# Side chains at the interface of a minibinder and a molybdenum carrier

A tryptophan stood out at this site on the target, a molybdenum carrier protein. It lay in a helix among mostly nonpolar neighbours, near a strand with backbone groups available for hydrogen bonding. All structures and outcomes described here were predicted by computation, and none was measured.

Target sequence: MIQKVVTGGQTGAEQAAWVAARRAGIVTAGYMPHGFLTEDGPAPRVGALYGAIEFPMDDARRIRANLRRADGLFWFGDPDSTEAADTFAACRELAKPFLTINPGFTPPAEVVAWLSVFETATLVVAGDRASRAPRIGPLVEAFLDRTFAALRRAGMRDK

Starting binder sequence: SAAEEERARRRVLARARREARERYPDDPEKRRLSFNFLDKLAATPSTAEQVQKLHDILLETLDQ

Predicted structure:
Amino acid sequence: MIQKVVTGGQTGAEQAAWVAARRAGIVTAGYMPHGFLTEDGPAPRVGALYGAIEFPMDDARRIRANLRRADGLFWFGDPDSTEAADTFAACRELAKPFLTINPGFTPPAEVVAWLSVFETATLVVAGDRASRAPRIGPLVEAFLDRTFAALRRAGMRDK
Amino acid sequence: SAAEEERARRRVLARARREARERYPDDPEKRRLSFNFLDKLAATPSTAEQVQKLHDILLETLDQ
């Protein structure tokens, strides 16, 4: 089902998604800001580990570049933030379906059904950075670990 | 047309909300989960067919 996870490499939700994807054997990719910049400073080693490419232009264009290569987007974190609103606007502009997820409360079955119906092979993950949500990374990792395991089991039955 | 497609999608969403109320009259948690999911579908690019299929799958899951 999912063949690739794309993020911008930011702390928090985005790096957590790469970690979970790598654990599940899913290809990782994404455009990171110029200088491989994160809120913790330049992270070229993270970029190299997850197959990321440095993006030379602003964040609005970078997010759209990531979305153009994707089938859909997950948002982890505050769905009412300015960053979320900008992300959802980009999704609507590019006609990319998106799902807001609270990793503590959203039922896994909702997410599995969503991925199936939207036929998601390349998934962008976005969400809160660690400075805004210090616990978001571990929560996203655990949620995606469960989700990818469930998808892997479903894929084995379909063979 | 695009307007006709959006009206069809909105009709499916409205029907799905009615169905959730009818299916779970004494289970406010399942109603809340269904309404929250339908609100997410309304907010994202989706077709009437996708909305209908996702809602059907959600109801099957909640009934287990």

The 64-residue binder laid its second helix across the target's Pro107, Glu110 and Leu99. The following loop met the target strand at Phe98, and the third helix ran along the target helix that carried the tryptophan, Trp114. Each candidate was a single edit to the running best, initially the starting design.

## 1. Leucine in place of Thr44

Leucine in place of Thr44, in the binder's loop, ranked far worse than the start. Threonine had packed against the target's Phe98 and hydrogen-bonded to its backbone. Leucine, larger and without a hydroxyl, could offer no such bond, and the binder could no longer be placed reliably.

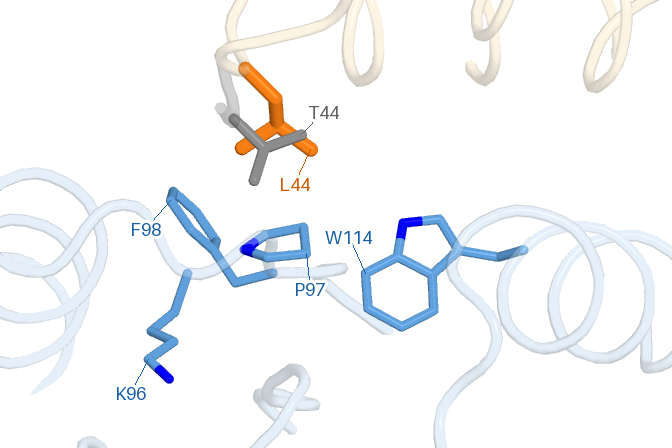
Leucine (orange) in place of the binder's Thr44 (gray), with target residues Lys96, Pro97, Phe98 and Trp114 in blue. Dashes in these pictures mark polar contacts in a single prediction; the description keeps to bonds found in a majority of the models.

## 2. Phenylalanine in place of Thr44

Phenylalanine in place of Thr44 also came out far behind in the prediction. An aromatic ring might have seemed a good partner for the target's Phe98, but no trustworthy arrangement emerged. Extra nonpolar surface was apparently a poor exchange for a small hydrogen-bonding group.

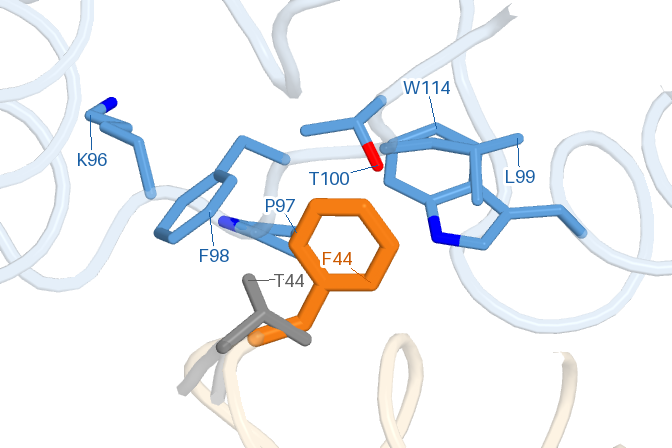
Phenylalanine in place of Thr44, laid onto the earlier design's pose, with the target's Lys96 to Thr100 and Trp114.

## 3. Tyrosine in place of Lys40

With tyrosine in place of Lys40, on the binder's second helix, the candidate ranked worse. Lysine had lain against the target's Leu99, hydrogen-bonded to the backbone of Thr100 and formed a salt bridge with Glu110. A rigid, neutral ring probably suited those polar partners less well, although the pose was too uncertain to show it.

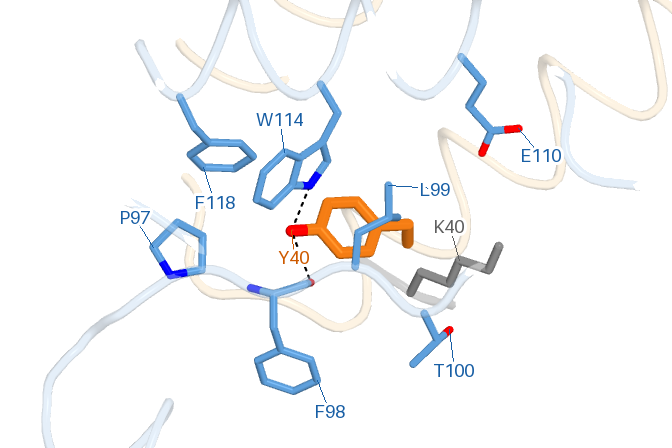
Tyrosine in place of Lys40, with target residues including Leu99, Thr100 and Glu110.

## 4. Glutamine in place of Ala43

Glutamine in place of Ala43, at the end of the binder's second helix, left the ranking about level and was not kept. Both residues hydrogen-bonded to the target's Arg92 through their own backbone, which may be why the side chain mattered little.

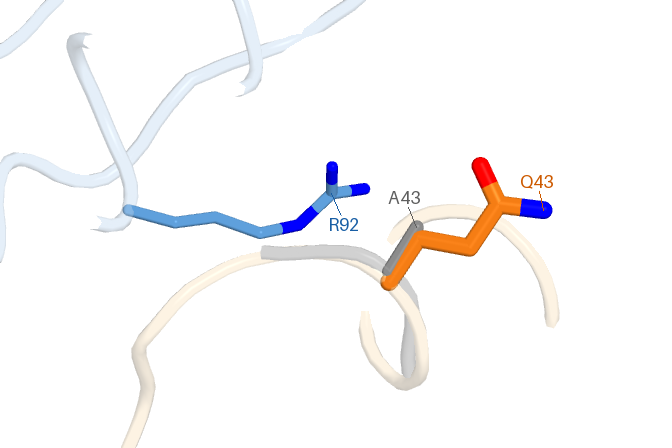
Glutamine in place of Ala43, with the target's Arg92.

## 5. Serine in place of Thr44

Serine in place of Thr44 ranked better and became the running best. It preserved both the packing against the target's Phe98 and the hydrogen bond to that residue's backbone, while the binder's Pro45 gained contact with the target's Pro97. Shedding a methyl group while keeping the hydroxyl plausibly let the loop settle more snugly.

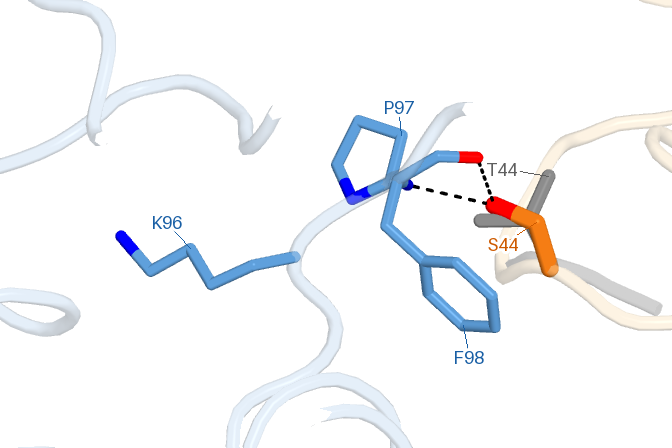
Serine in place of Thr44, with the target's Lys96, Pro97 and Phe98.

## 6. Phenylalanine in place of Leu54

Phenylalanine in place of Leu54, on the binder's third helix, came out behind the new running best. Leucine had touched the target's Ala113, Trp114, Val117 and Phe118, and the ring kept all but Phe118. The binder's Leu41 picked up that contact, but its Lys40 lost the salt bridge to the target's Glu110. The added bulk seemed to disturb the fit of the neighbouring helix.

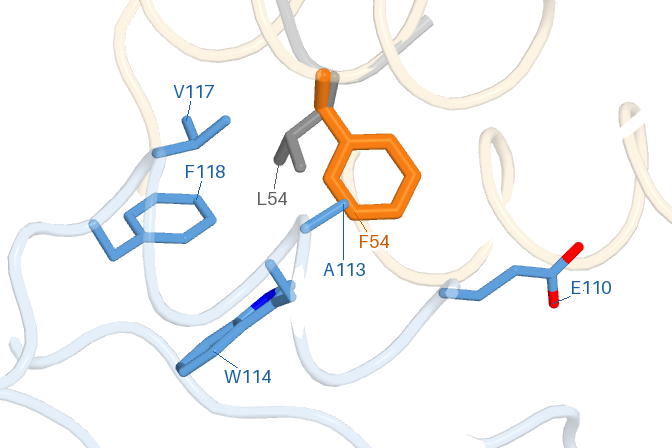
Phenylalanine in place of Leu54, with the target's Glu110, Ala113, Trp114, Val117 and Phe118.

## 7. Tyrosine in place of Ser44

The candidate with tyrosine in place of Ser44 ranked far worse. It had no dependable pose. Tyrosine retained a hydroxyl, but at the far end of a ring, presumably too distant from the binder's loop to reproduce serine's bond to the target backbone at Phe98.

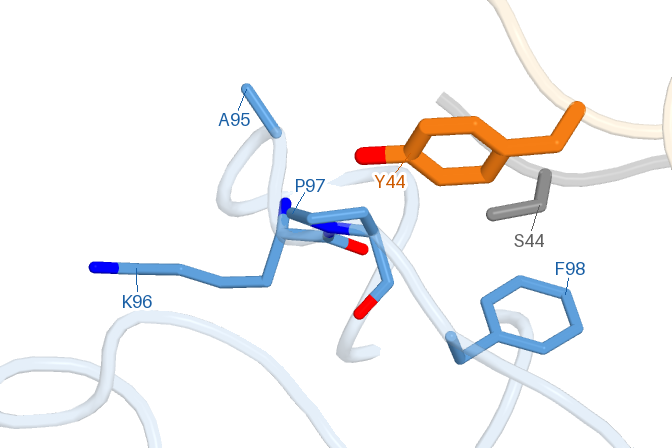
Tyrosine in place of Ser44, with the target's Ala95, Lys96, Pro97 and Phe98.

## 8. Asparagine in place of Lys40

Asparagine in place of Lys40 ranked about the same, so lysine stayed. The salt bridge to the target's Glu110 disappeared, but asparagine still touched Leu99 and bonded to the backbone of Thr100, adding packing and further hydrogen bonding with that threonine. The binder's Leu41 also gained contact with the target's Phe118. These gains may have offset the loss of the charge.

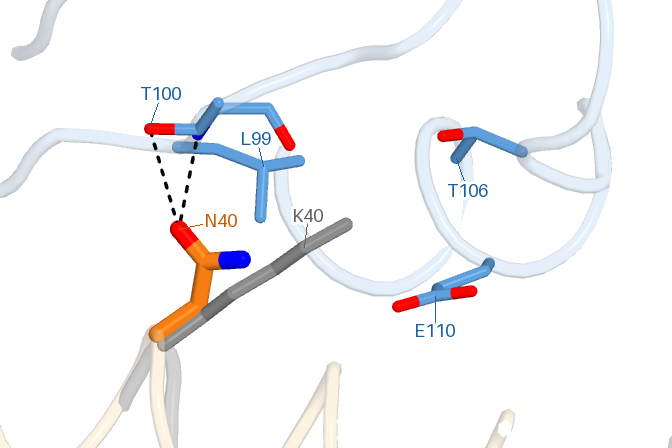
Asparagine in place of Lys40, with the target's Leu99, Thr100, Thr106 and Glu110.

## 9. Isoleucine in place of Lys53

Isoleucine in place of Lys53, on the binder's third helix, fell far behind in the prediction. Lysine had rested against the target's Val117, seemingly a reasonable partner for isoleucine, yet the binder's placement became uncertain. The old contact did not explain so large a loss.

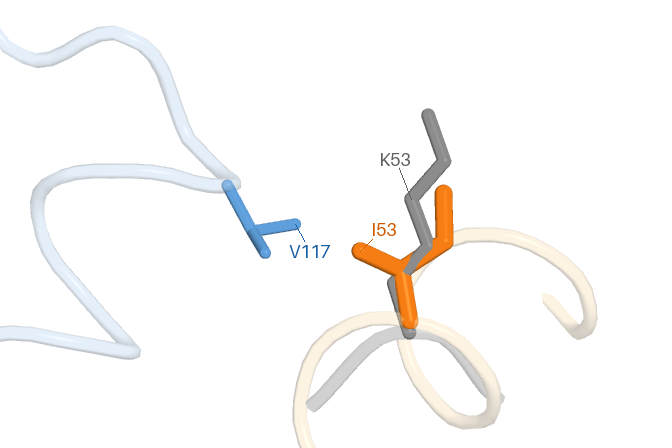
Isoleucine in place of Lys53, with the target's Val117.

## 10. Glutamate in place of Ser44

Glutamate in place of Ser44 ranked far worse. No convincing complex was predicted. Where serine's hydroxyl had bonded to the target's Phe98 backbone, glutamate offered a longer, charged side chain unable to donate a hydrogen bond, and either its size or its chemistry could have been responsible.

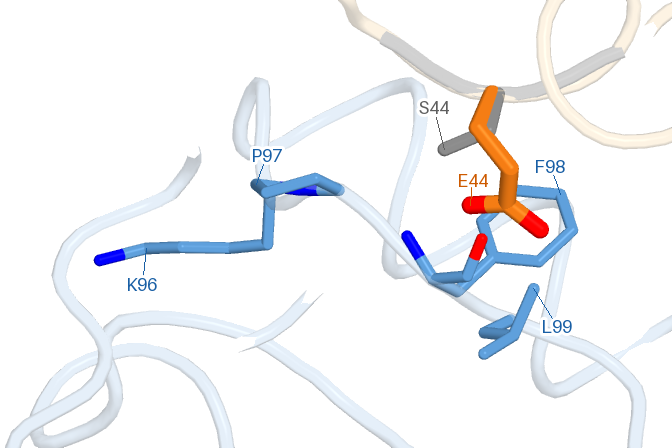
Glutamate in place of Ser44, superimposed on the earlier design's pose, with the target's Lys96 to Leu99.

## 11. Lysine in place of Phe37

With lysine in place of Phe37, on the binder's second helix, the candidate came out far behind. Phenylalanine had packed against the target's Glu110, so a salt bridge was conceivable, but the binder found no reliable position. The ring's broad nonpolar surface probably mattered more than a matching charge.

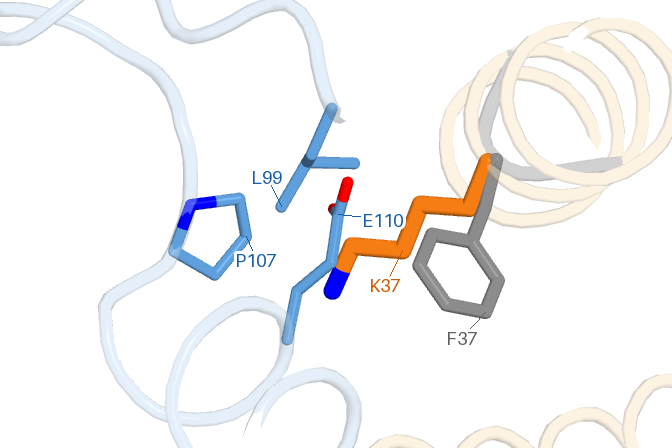
Lysine in place of Phe37, laid onto the earlier design's pose, with the target's Leu99, Pro107 and Glu110.

## 12. Proline in place of Leu33

Proline in place of Leu33, earlier in the binder's second helix, came out roughly even and was not carried forward. Leucine had touched the target's Pro107, whereas proline made no lasting contact. The binder's Lys40 and Leu54 also lost their packing against the target's Leu99 and Phe118, respectively. Given those losses and proline's tendency to disrupt helices, the tolerance remained unexplained.

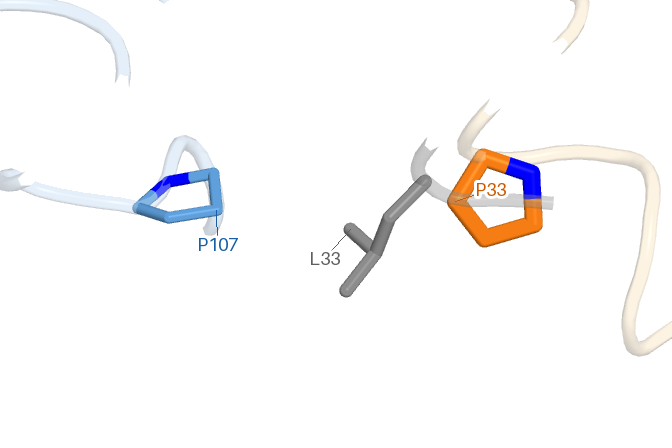
Proline in place of Leu33, with the target's Pro107.

## 13. Tryptophan in place of Leu54

Tryptophan in place of Leu54 ranked far worse. Leucine's packing against the target helix around Trp114 and Val117 gave way to an uncertain pose. Taken with phenylalanine, this suggested that room was limited, since the larger ring carried the larger penalty.

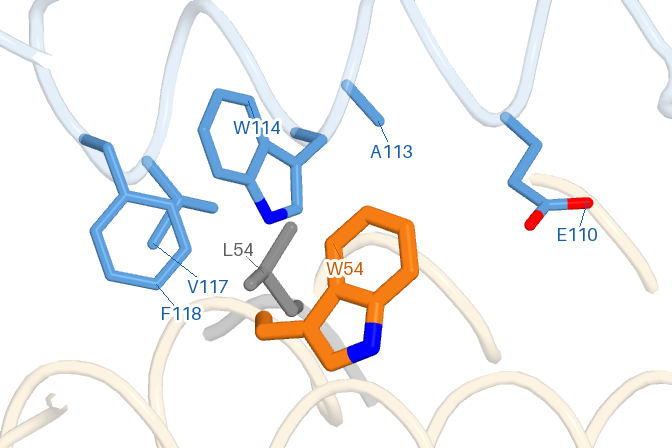
Tryptophan in place of Leu54, with the target's Glu110, Ala113, Trp114, Val117 and Phe118.

## 14. Lysine in place of Leu41

Lysine in place of Leu41, on the binder's second helix, put the candidate far behind. In the running best, this leucine only grazed the target's Trp114, yet the edit left the binder without a credible pose. A charge may have been costly in such nonpolar surroundings.

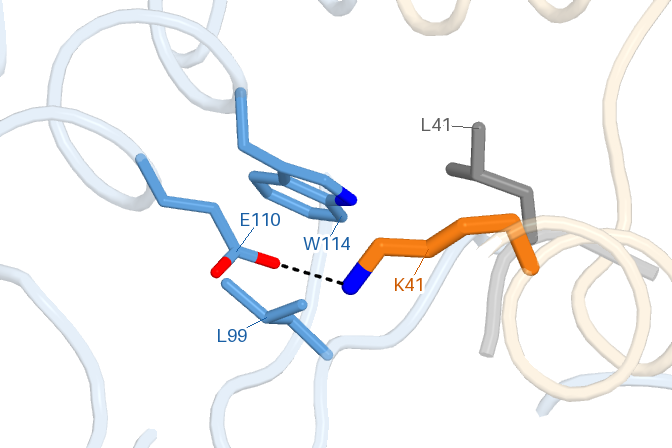
Lysine in place of Leu41, with the target's Leu99, Glu110 and Trp114.

## 15. Glycine in place of Leu41

Glycine in place of Leu41 likewise ranked far worse. It made no persistent contact with the target, and the binder's Leu54 lost touch with the target's Ala113. Charge alone therefore could not account for both results at position 41. Leucine perhaps supported the binder's own helices in a way that its slight target contact did not reveal.

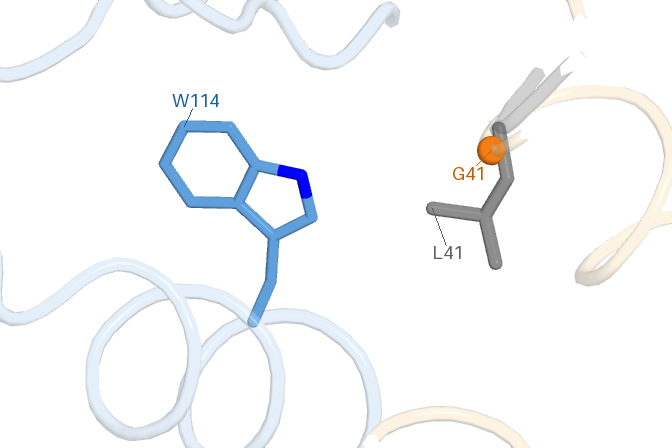
Glycine in place of Leu41, with the target's Trp114.

## 16. Tryptophan in place of Ser44

Tryptophan in place of Ser44 came out far behind in the prediction. Serine's fit against the target's Phe98 was replaced by no well-defined arrangement. As with the other large residues tried in this loop position, the likeliest reading was too much bulk and no suitably placed hydroxyl.

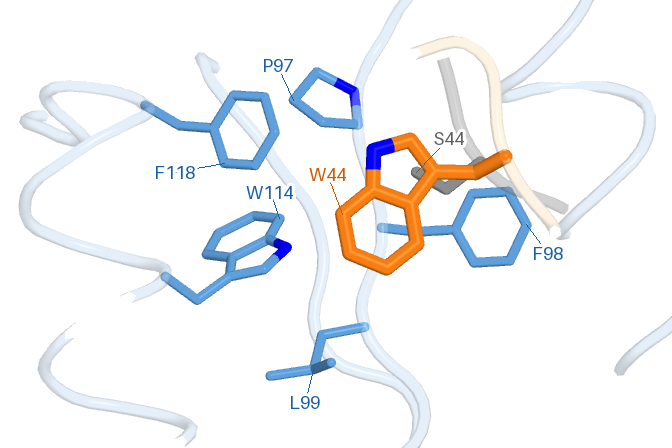
Tryptophan in place of Ser44, with the target's Pro97, Phe98, Leu99, Trp114 and Phe118.

## 17. Leucine in place of Lys53

The candidate with leucine in place of Lys53 ranked worse. The binder adopted a different pose, in which residue 53 lay against the target's Lys4 and Arg69 instead of Val117. Both nonpolar replacements had thus unsettled the original placement, so lysine's charge may have helped define which face of the binder met the target.

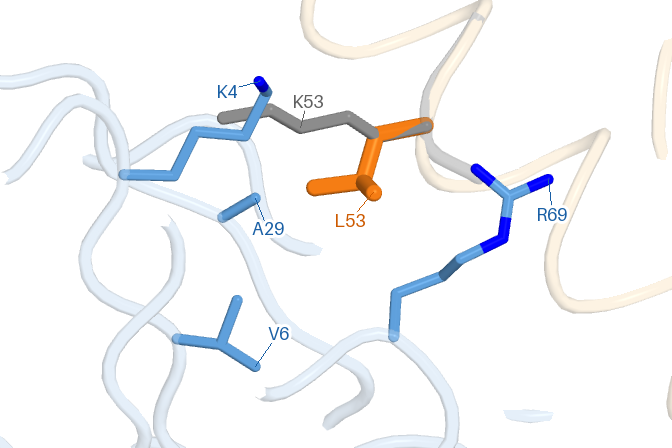
Leucine in place of Lys53, with the old binder laid onto the new pose and the target's Lys4, Val6, Ala29 and Arg69 drawn.

## 18. Leucine in place of Thr61

Leucine in place of Thr61, near the end of the binder's third helix, came out ahead and joined Ser44 in the running best. Threonine had only brushed the target's Ala109, whereas leucine packed against it. A longer nonpolar side chain probably closed the gap to the small alanine, and leucine's preference for helices may also have helped.

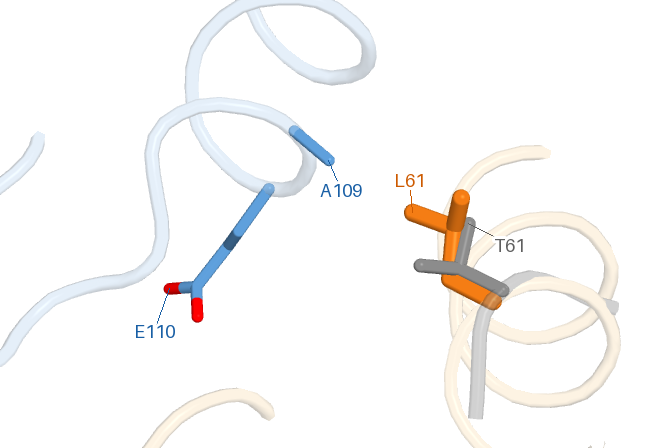
Leucine in place of Thr61, with the target's Ala109 and Glu110.

## 19. Alanine in place of Leu54

Alanine in place of Leu54 ranked far better and was kept. Alanine retained contact with the target's Val117 but gave up Ala113, Trp114 and Phe118. Meanwhile the binder's Phe37 gained packing against the target's Ala113 and Trp114, and the binder's Leu33 regained contact with the target's Pro107. Trimming the third helix apparently let the second move in, consistent with the penalties for larger residues here.

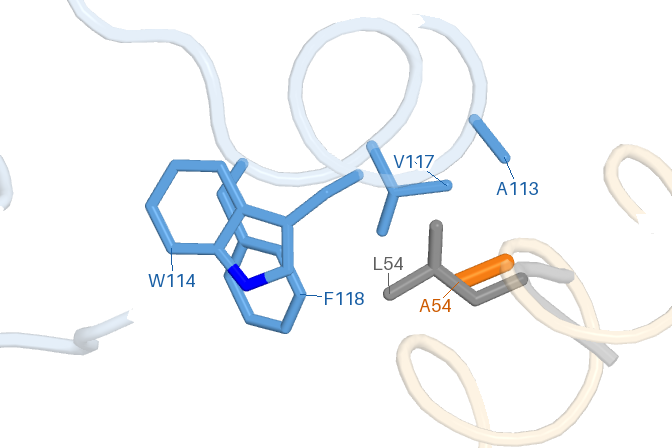
Alanine in place of Leu54, with the target's Ala113, Trp114, Val117 and Phe118.

## The resulting design and what the target wanted

The best design overall combined serine in place of Thr44, leucine in place of Thr61 and alanine in place of Leu54. It ranked far better than the start, and its interface was predicted with confidence.

Final binder sequence: SAAEEERARRRVLARARREARERYPDDPEKRRLSFNFLDKLAASPSTAEQVQKAHDILLELLDQ

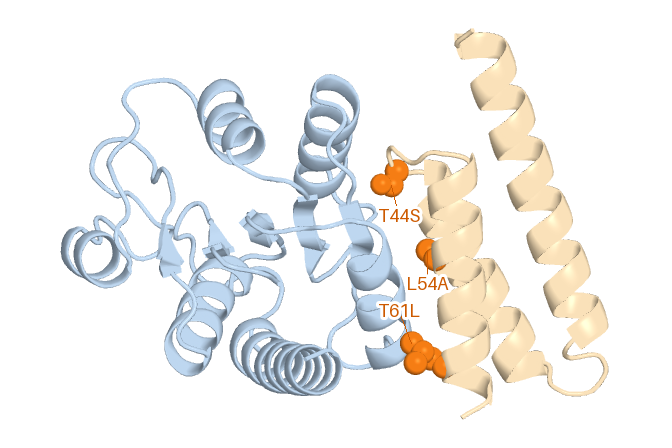
The whole final complex, with the target in pale blue, the binder in pale orange and the side chains that differ from the start as orange spheres.

Along the target strand, the predictions favored a small hydroxyl-bearing residue at binder position 44, serine above threonine, bonded to the backbone of the target's Phe98. Beside it, the binder's Pro45, which was never varied, packed against the target's Arg92 and Ala95 to Phe98. Binder position 40 suited a polar side chain able to reach the target's Thr100 backbone, with lysine and asparagine about equal.

Along the target helix, the predictions favored nonpolar side chains sized to the available space. On the binder, that meant alanine at 54, phenylalanine at 37 to meet the target's Trp114, leucine at 61 to reach the target's Ala109, and leucine retained at 41. Binder positions 33 and 43 each tolerated the one edit tried.

The binder edits to avoid, by these predictions, were anything larger than threonine at 44, aromatic rings at 54, tyrosine at 40, lysine at 37 or 41, glycine at 41, and nonpolar replacements for Lys53.